Mutations in a nanobody designed against an Elusimicrobiota four helix bundle protein

The surface covered by the nanobody consisted of two stretches of a four helix bundle protein from unclassified Elusimicrobiota. The stretches lay far apart in sequence, and each combined helix with loop and charged side chains with hydrophobic ones. All structures and effects on binding were computed, and none was tested experimentally.

Target sequence: METIKELHIFRESENISDSIWKDVLNWDLFCRDTIGKELVNSIDSVNASIAESHSHRSRHGRMHYLYTARGLLFKTLVLVEKASRRELSLVPEVRSAVERLLPHINEYIAQAERAPD

Starting nanobody sequence: QVQLQESGGGLVQPGGSLRLSCAASGSTFIINRMGWYRQAPGKQRELVAAIFNNGHTDYADSVKGRFTISRDNAKNTVYLQMNSLKPEDTAVYYCTAFIASLNKRYWGQGTQVTVSS

Residues were numbered sequentially along each chain, without an antibody numbering scheme. In the starting model, binder R33 (CDR1) and R105 (CDR3) formed salt bridges with target E87, which also lay against binder F98 (CDR3). In CDR2, F52 covered target E87, L88 and S89, while N53 hydrogen-bonded to target S89 and the N26 backbone. Binder I30 and S101 met target D28, and S101 also reached target F30. Each variant was made from, and compared with, the best design at that point, termed the baseline.

The CDR3 mutations F98I, A100D and R105G would, on this prediction, together make binding far weaker, and the starting design remained the baseline. Binder F98 and R105 had both engaged target E87, and A100 had rested on target L88. The variant could not be placed reliably on the target. Removing an aromatic ring and a positive charge while adding a carboxylate near E87 was plausibly unfavorable, but the individual effects were not separated.

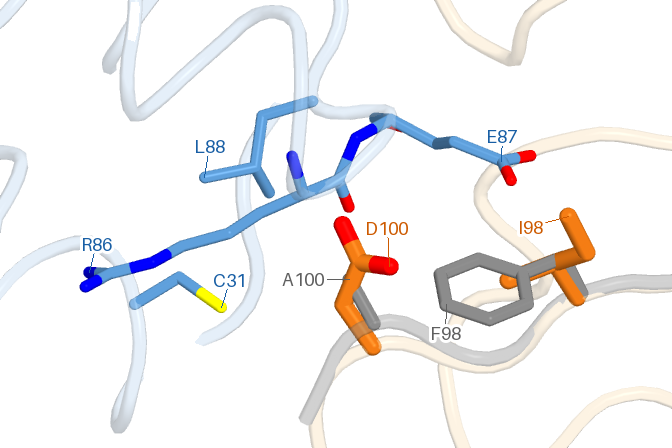
F98I and A100D are overlaid on the earlier pose, with old side chains in gray, new ones in orange, and target C31, R86, E87 and L88 in blue. Here and below, any dashes link polar atoms that lie close in one sampled model; a bond that most other predictions lack is treated as absent in the text.

Predicted affinity following N32S, in CDR1, turned out higher. The asparagine had only grazed target E87 and L88, whereas the serine hydrogen-bonded to the E87 backbone. Nearby, binder F29 gained contact with target D28, and binder I30 with target W27. The shorter side chain may have put its hydroxyl at a suitable distance from the main chain while letting CDR1 settle closer. This variant became the baseline.

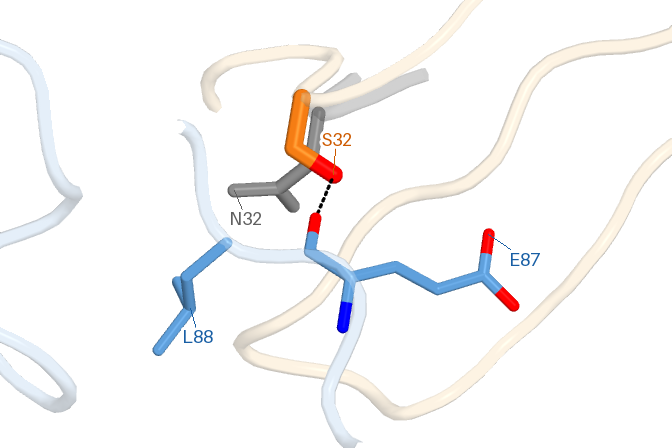
N32S is shown beside target E87 and L88.

The pairing of N54E in CDR2 with N103I in CDR3 was likely a large setback, and it was not retained. Binder N54 had lain against target S89, while N103 had no consistent partner. No dependable model of the complex emerged, so there were no new contacts to explain the decline.

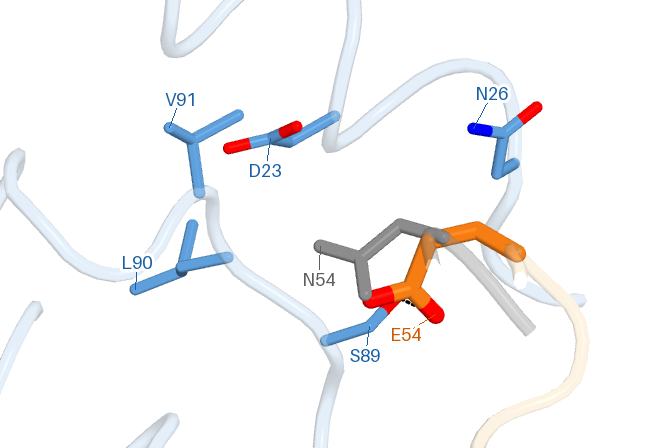
N54E is shown with target D23, N26, S89, L90 and V91.

The mutant carrying H56R in CDR2 and A100S in CDR3 was classified by the prediction as strongly affinity-reducing and was discarded. Binder H56 had rested on target P92, but arginine only brushed L90 and P92. Binder S100 kept the contact with target L88 and added hydrogen bonds to the R86 and E87 backbones. Elsewhere, binder N54 bonded to target S89 and F98 reached target R86. However, CDR1 lost the packing of F29 on target D28, that of I30 on target W27, and a hydrogen bond from the I30 backbone to D28. These losses and the looser fit at position 56 may have outweighed the gains.

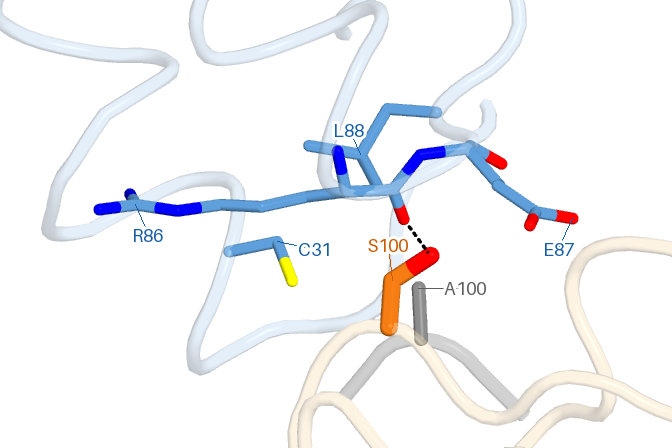
A100S is shown with target C31, R86, E87 and L88.

As modeled, N54E, A100S and N103I together would make binding weaker, so the baseline was unchanged. Binder E54 lay against target N26 and hydrogen-bonded to S89, S100 bonded to the target R86 backbone, and I103 and F98 both met R86. The same CDR1 contacts with target W27 and D28 were lost. The decline was smaller than with N54E and N103I alone, suggesting that S100 helped to seat CDR3.

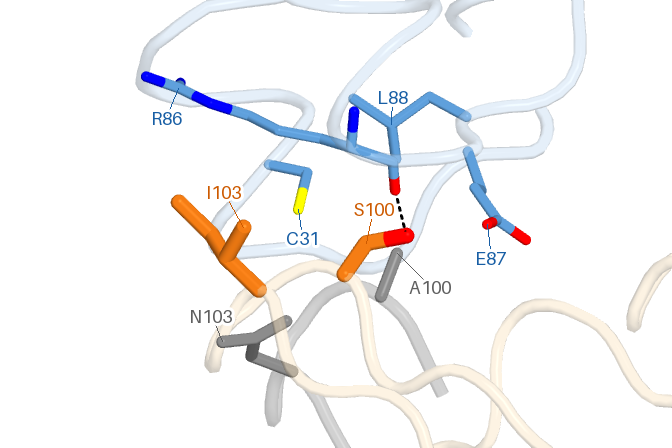
A100S and N103I are shown near target C31, R86, E87 and L88.

Computed affinity following N54E and H56R turned out far lower, and the pair was dropped. Both new CDR2 side chains hydrogen-bonded to target S89, with E54 also touching target N26 and binder F98 reaching target R86. Position 56 no longer rested on target P92, and CDR1 suffered the same losses. The new polar contacts apparently did not compensate.

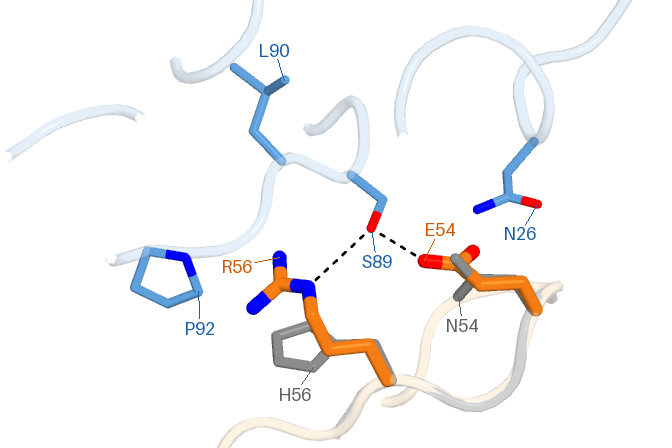
N54E and H56R are shown with target N26, S89, L90 and P92, with the old binder overlaid on the new pose.

N54E alone was likely a large setback and was not adopted. It replaced a neutral amide lying against target S89 with a longer, charged side chain, and the resulting binding orientation was uncertain. Because glutamate had bonded to S89 in other variants, its fit probably depended on the rest of the binder.

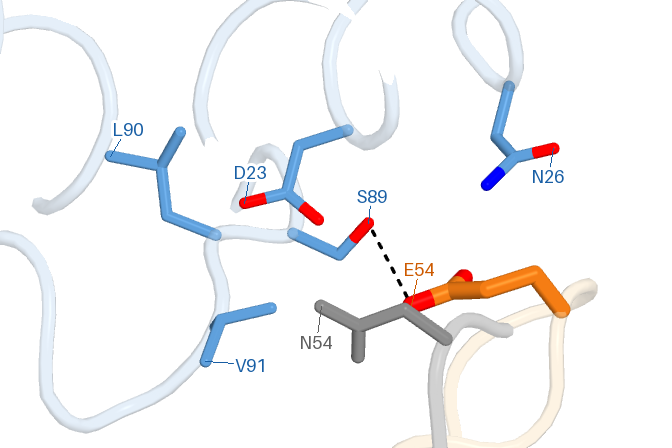
N54E is shown near target N26, S89 and neighboring residues.

The double mutant A100S and N103I was predicted to be affinity-reducing, leaving the baseline in place. Serine preserved the alanine's contact with target L88 and bonded to the R86 backbone, while binder I103 and F98 gained packing against R86. Binder N54 touched target N26 and bonded to S89, so those interactions did not require glutamate. The CDR1 contacts with target W27 and D28 were again lost, which may have offset the gains.

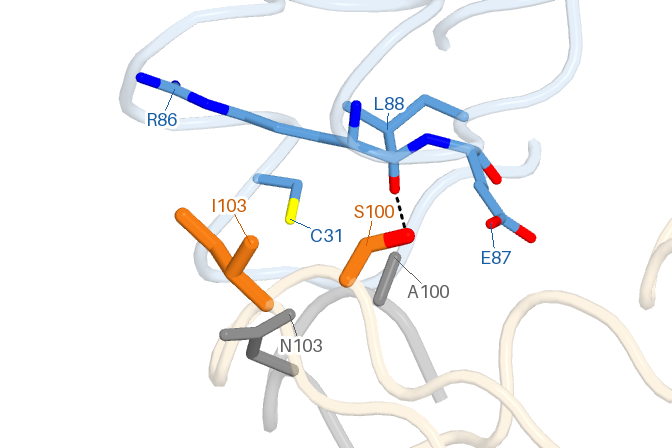
A100S and N103I are shown with target C31, R86, E87 and L88.

On this prediction, N103I alone would make binding far weaker, and it was set aside. Binder N103 had no stable contact to lose, and the variant gave no trustworthy pose, so contacts did not explain the result. Comparison with the preceding variant suggested that isoleucine found target R86 more readily when S100 was present.

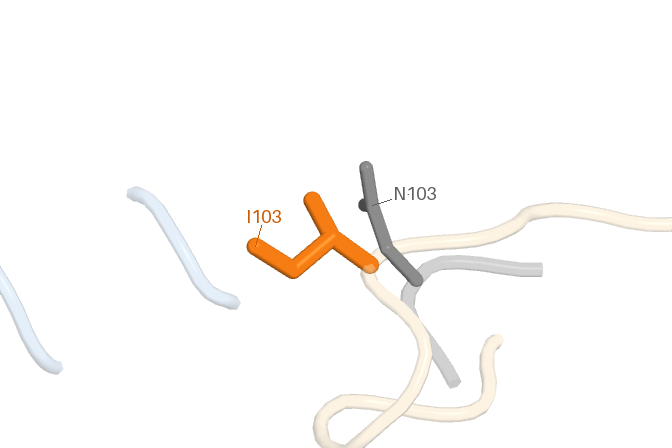
N103I is shown with no target residue close enough to be drawn.

Predicted affinity following N54E, H56R and A100S together turned out higher. Binder E54 met target N26 and bonded to S89. R56 exchanged the histidine's contact with target P92 for hydrogen bonds to S89 and the L90 backbone. In CDR3, S100 bonded to the target R86 backbone while staying against L88, and F98 gained contact with R86. The CDR1 losses recurred, so they did not in themselves rule out an improvement. Variants lacking either N54E or A100S had fared far worse, which suggested that CDR2 and CDR3 cooperated in holding the target segment from R86 to L90. All three mutations joined N32S in the baseline.

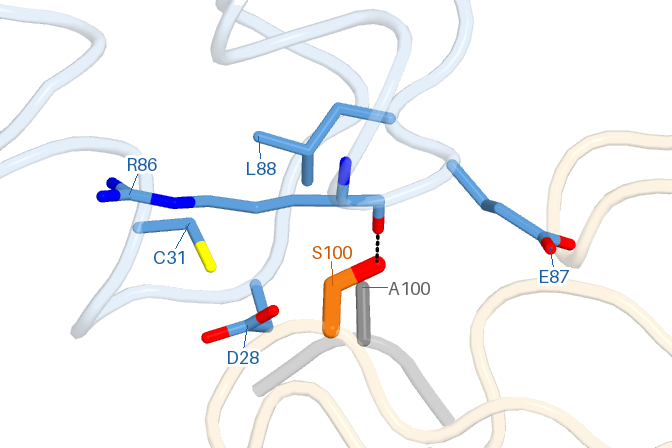
A100S is shown with target D28, C31, R86, E87 and L88.

Adding I30T in CDR1 and N103I in CDR3 was likely an improvement, and both entered the baseline. Threonine kept the contact with target D28, offering a smaller and more polar neighbor to its carboxylate. Binder N103 had only skimmed target R85 and R86, whereas isoleucine packed against R86, whose long aliphatic stem can support a hydrophobic partner. The revised loops may have positioned I103 better than before, although its contribution was not separated from that of T30.

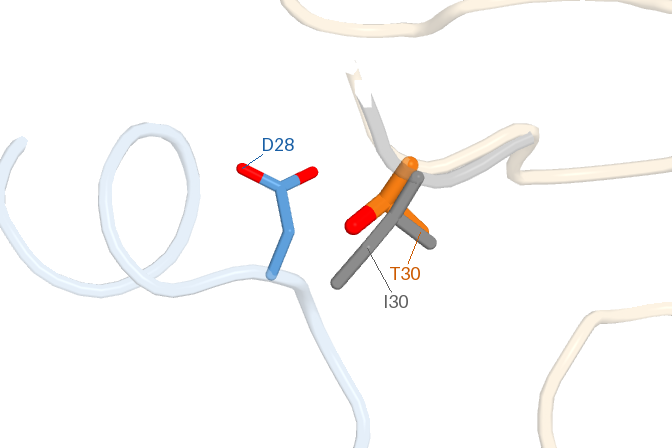
I30T is shown beside target D28.

The mutant combining T30Y, F98K and S100H was computed to be strongly affinity-reducing and was rejected. Binder T30 had touched target D28, F98 had covered target R86 and E87, and S100 had bonded to the R86 backbone beside L88. No reliable pose was obtained. Bulky rings at two compact positions, or a positive charge near target R86, could each have been responsible.

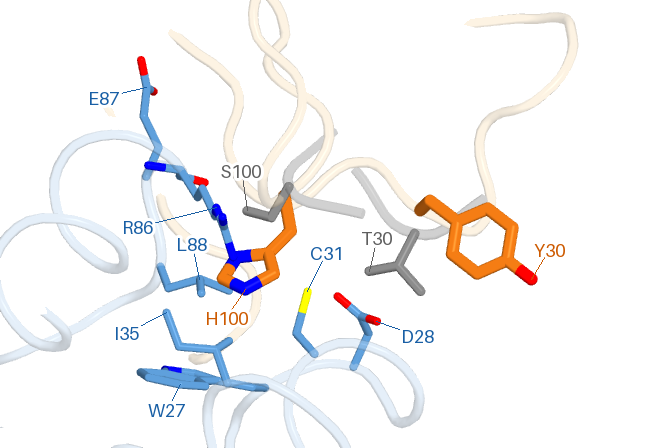
S100H and T30Y are overlaid on the earlier pose, with target W27, D28, C31, I35, R86, E87 and L88.

R33D, in CDR1, would make binding far weaker according to the model, and arginine was retained. Binder R33 had lain against target E87 and formed a salt bridge with it. Aspartate offered a shorter side chain of the same charge as E87, and the complex could no longer be modeled with confidence. Replacement of attraction by repulsion was the simplest interpretation.

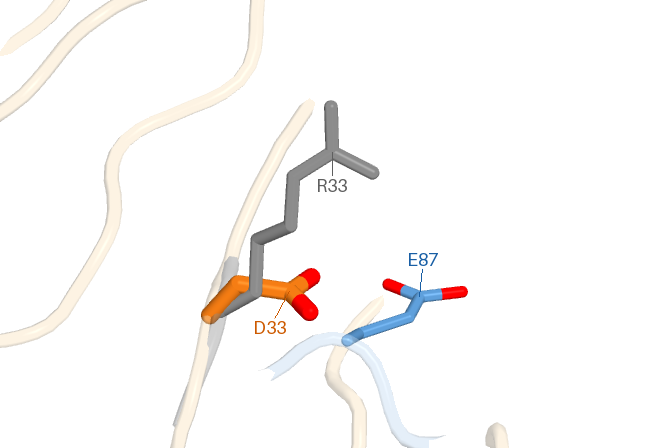
R33D is overlaid on the earlier pose beside target E87.

Modeled affinity following the reversions E54N and S100A turned out far lower, and neither was kept. Binder E54 had engaged target N26 and S89, and S100 had bonded to the target R86 backbone, which an alanine side chain cannot do. The variant's placement was uncertain. The result was consistent with cooperation among binder positions 54, 56 and 100, but did not show which reversion cost more.

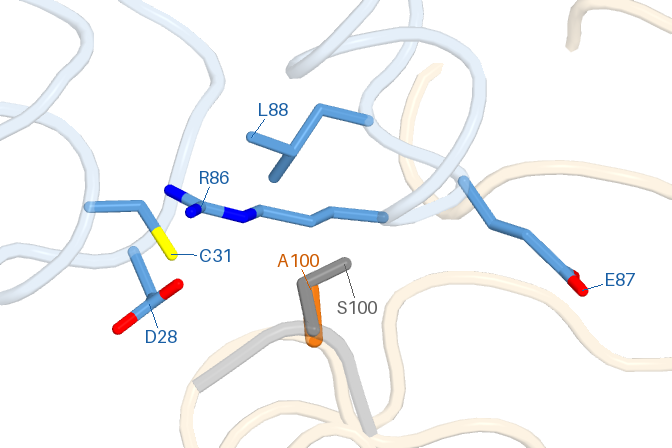
S100A is shown with target D28, C31, R86, E87 and L88.

R56K, in CDR2, was likely a large setback, so the baseline kept arginine. R56 had hydrogen-bonded to target S89, whereas lysine bonded to the L90 backbone instead. Positive charge alone therefore seemed insufficient. The reach and planar hydrogen-bonding geometry of the guanidinium group may have suited this target loop better.

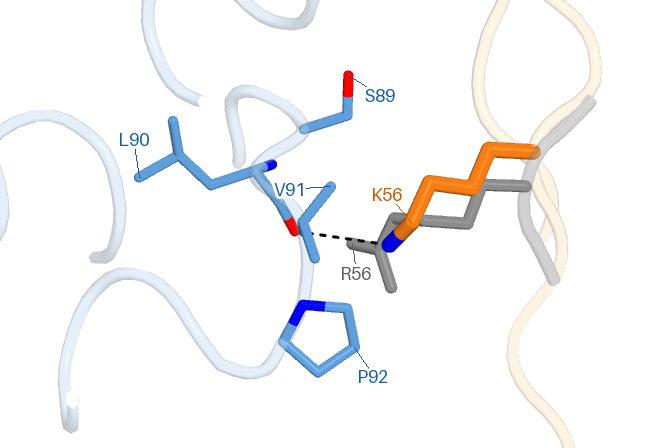
R56K is shown with target S89, L90, V91 and P92.

The CDR2 mutant E54Y was classified by the prediction as strongly affinity-reducing and was not carried forward. Tyrosine preserved the contact with target N26 and the hydrogen bond to S89, and added packing on S89, but binder T30 lost touch with target D28. The local contacts did not account for so large a decline; the ring's bulk or the missing negative charge may have contributed.

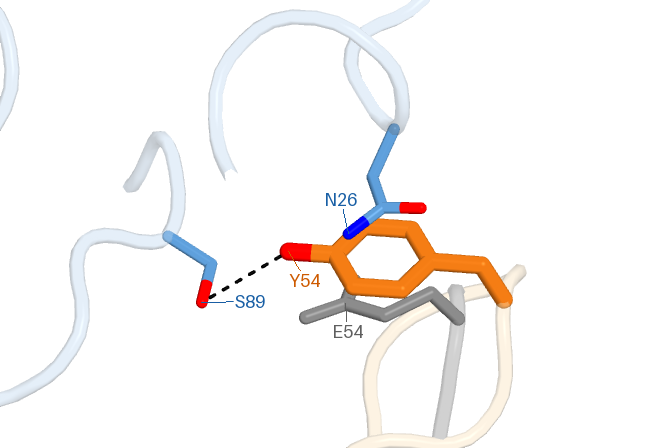
E54Y is shown beside target N26 and S89.

On this prediction, S101I in CDR3 would make binding far weaker, and serine stayed. S101 had rested on target F30, while isoleucine touched both F30 and D28, and binder T30 gained a hydrogen bond to target D28. The added contacts thus brought no net benefit, possibly because a branched hydrocarbon shielded the D28 carboxylate from water.

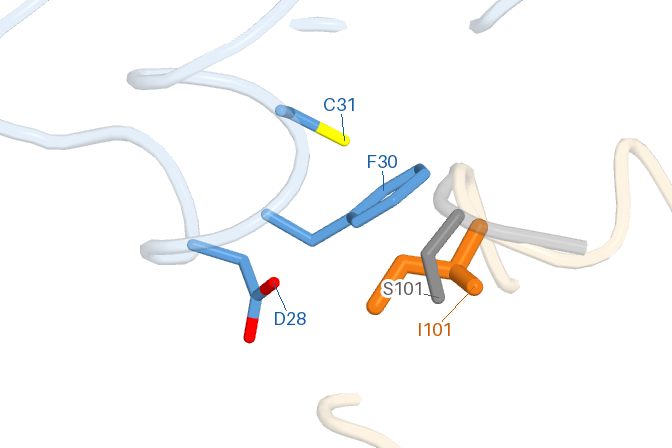
S101I is shown with target D28, F30 and C31.

Predicted affinity following I103Q, also in CDR3, turned out far lower, and isoleucine was kept. Glutamine still lay against target R86, and binder S100 gained a hydrogen bond to the target E87 backbone, but binder T30 lost its contact with target D28. A flexible, polar side chain may have matched the stem of R86 less well than isoleucine did.

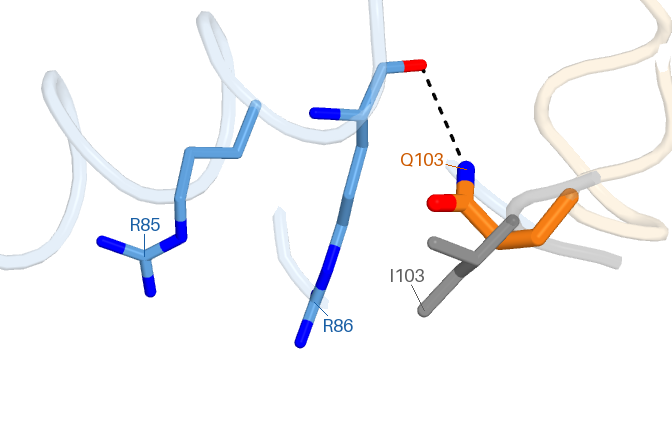
I103Q is shown beside target R85 and R86.

The best design overall carried I30T, N32S, N54E, H56R, A100S and N103I. Its interface was modeled with confidence, and it was predicted to bind far better than the starting nanobody.

Final nanobody sequence: QVQLQESGGGLVQPGGSLRLSCAASGSTFTISRMGWYRQAPGKQRELVAAIFNEGRTDYADSVKGRFTISRDNAKNTVYLQMNSLKPEDTAVYYCTAFISSLIKRYWGQGTQVTVSS

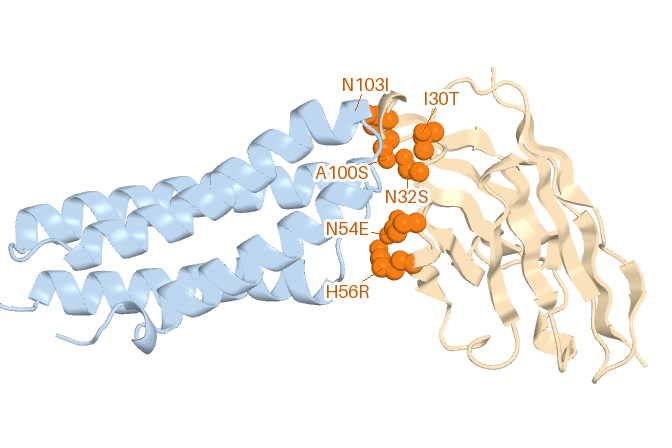
The whole final complex is shown with the target in pale blue, the binder in pale orange, and side chains that differ from the start as orange spheres.

Taken together, the predictions favored a binder that held the target segment from R86 to S89 with all three CDRs. Target E87 was paired with arginines at binder positions 33 and 105, while aromatic rings at 52 and 98 covered target S89 and the R86–E87 pair, respectively. Small hydroxyl side chains able to reach the target backbone were preferred at binder positions 32 and 100, although the S32 bond was not among the final contacts. Glutamate at 54 and arginine at 56, both bonding to target S89, were favored together with serine at 100. With that set present, hydrophobic isoleucine at 103 suited target R86, and compact polar residues at binder positions 30 and 101 suited target D28 and F30.

The predictions disfavored an acidic residue at binder position 33, tyrosine at 54, lysine at 56, isoleucine at 101 and glutamine at 103, as well as both combinations that replaced F98 and enlarged residue 100. They also argued against introducing the mutations at 54, 56 and 100 piecemeal, since every partial set examined fared worse than its baseline.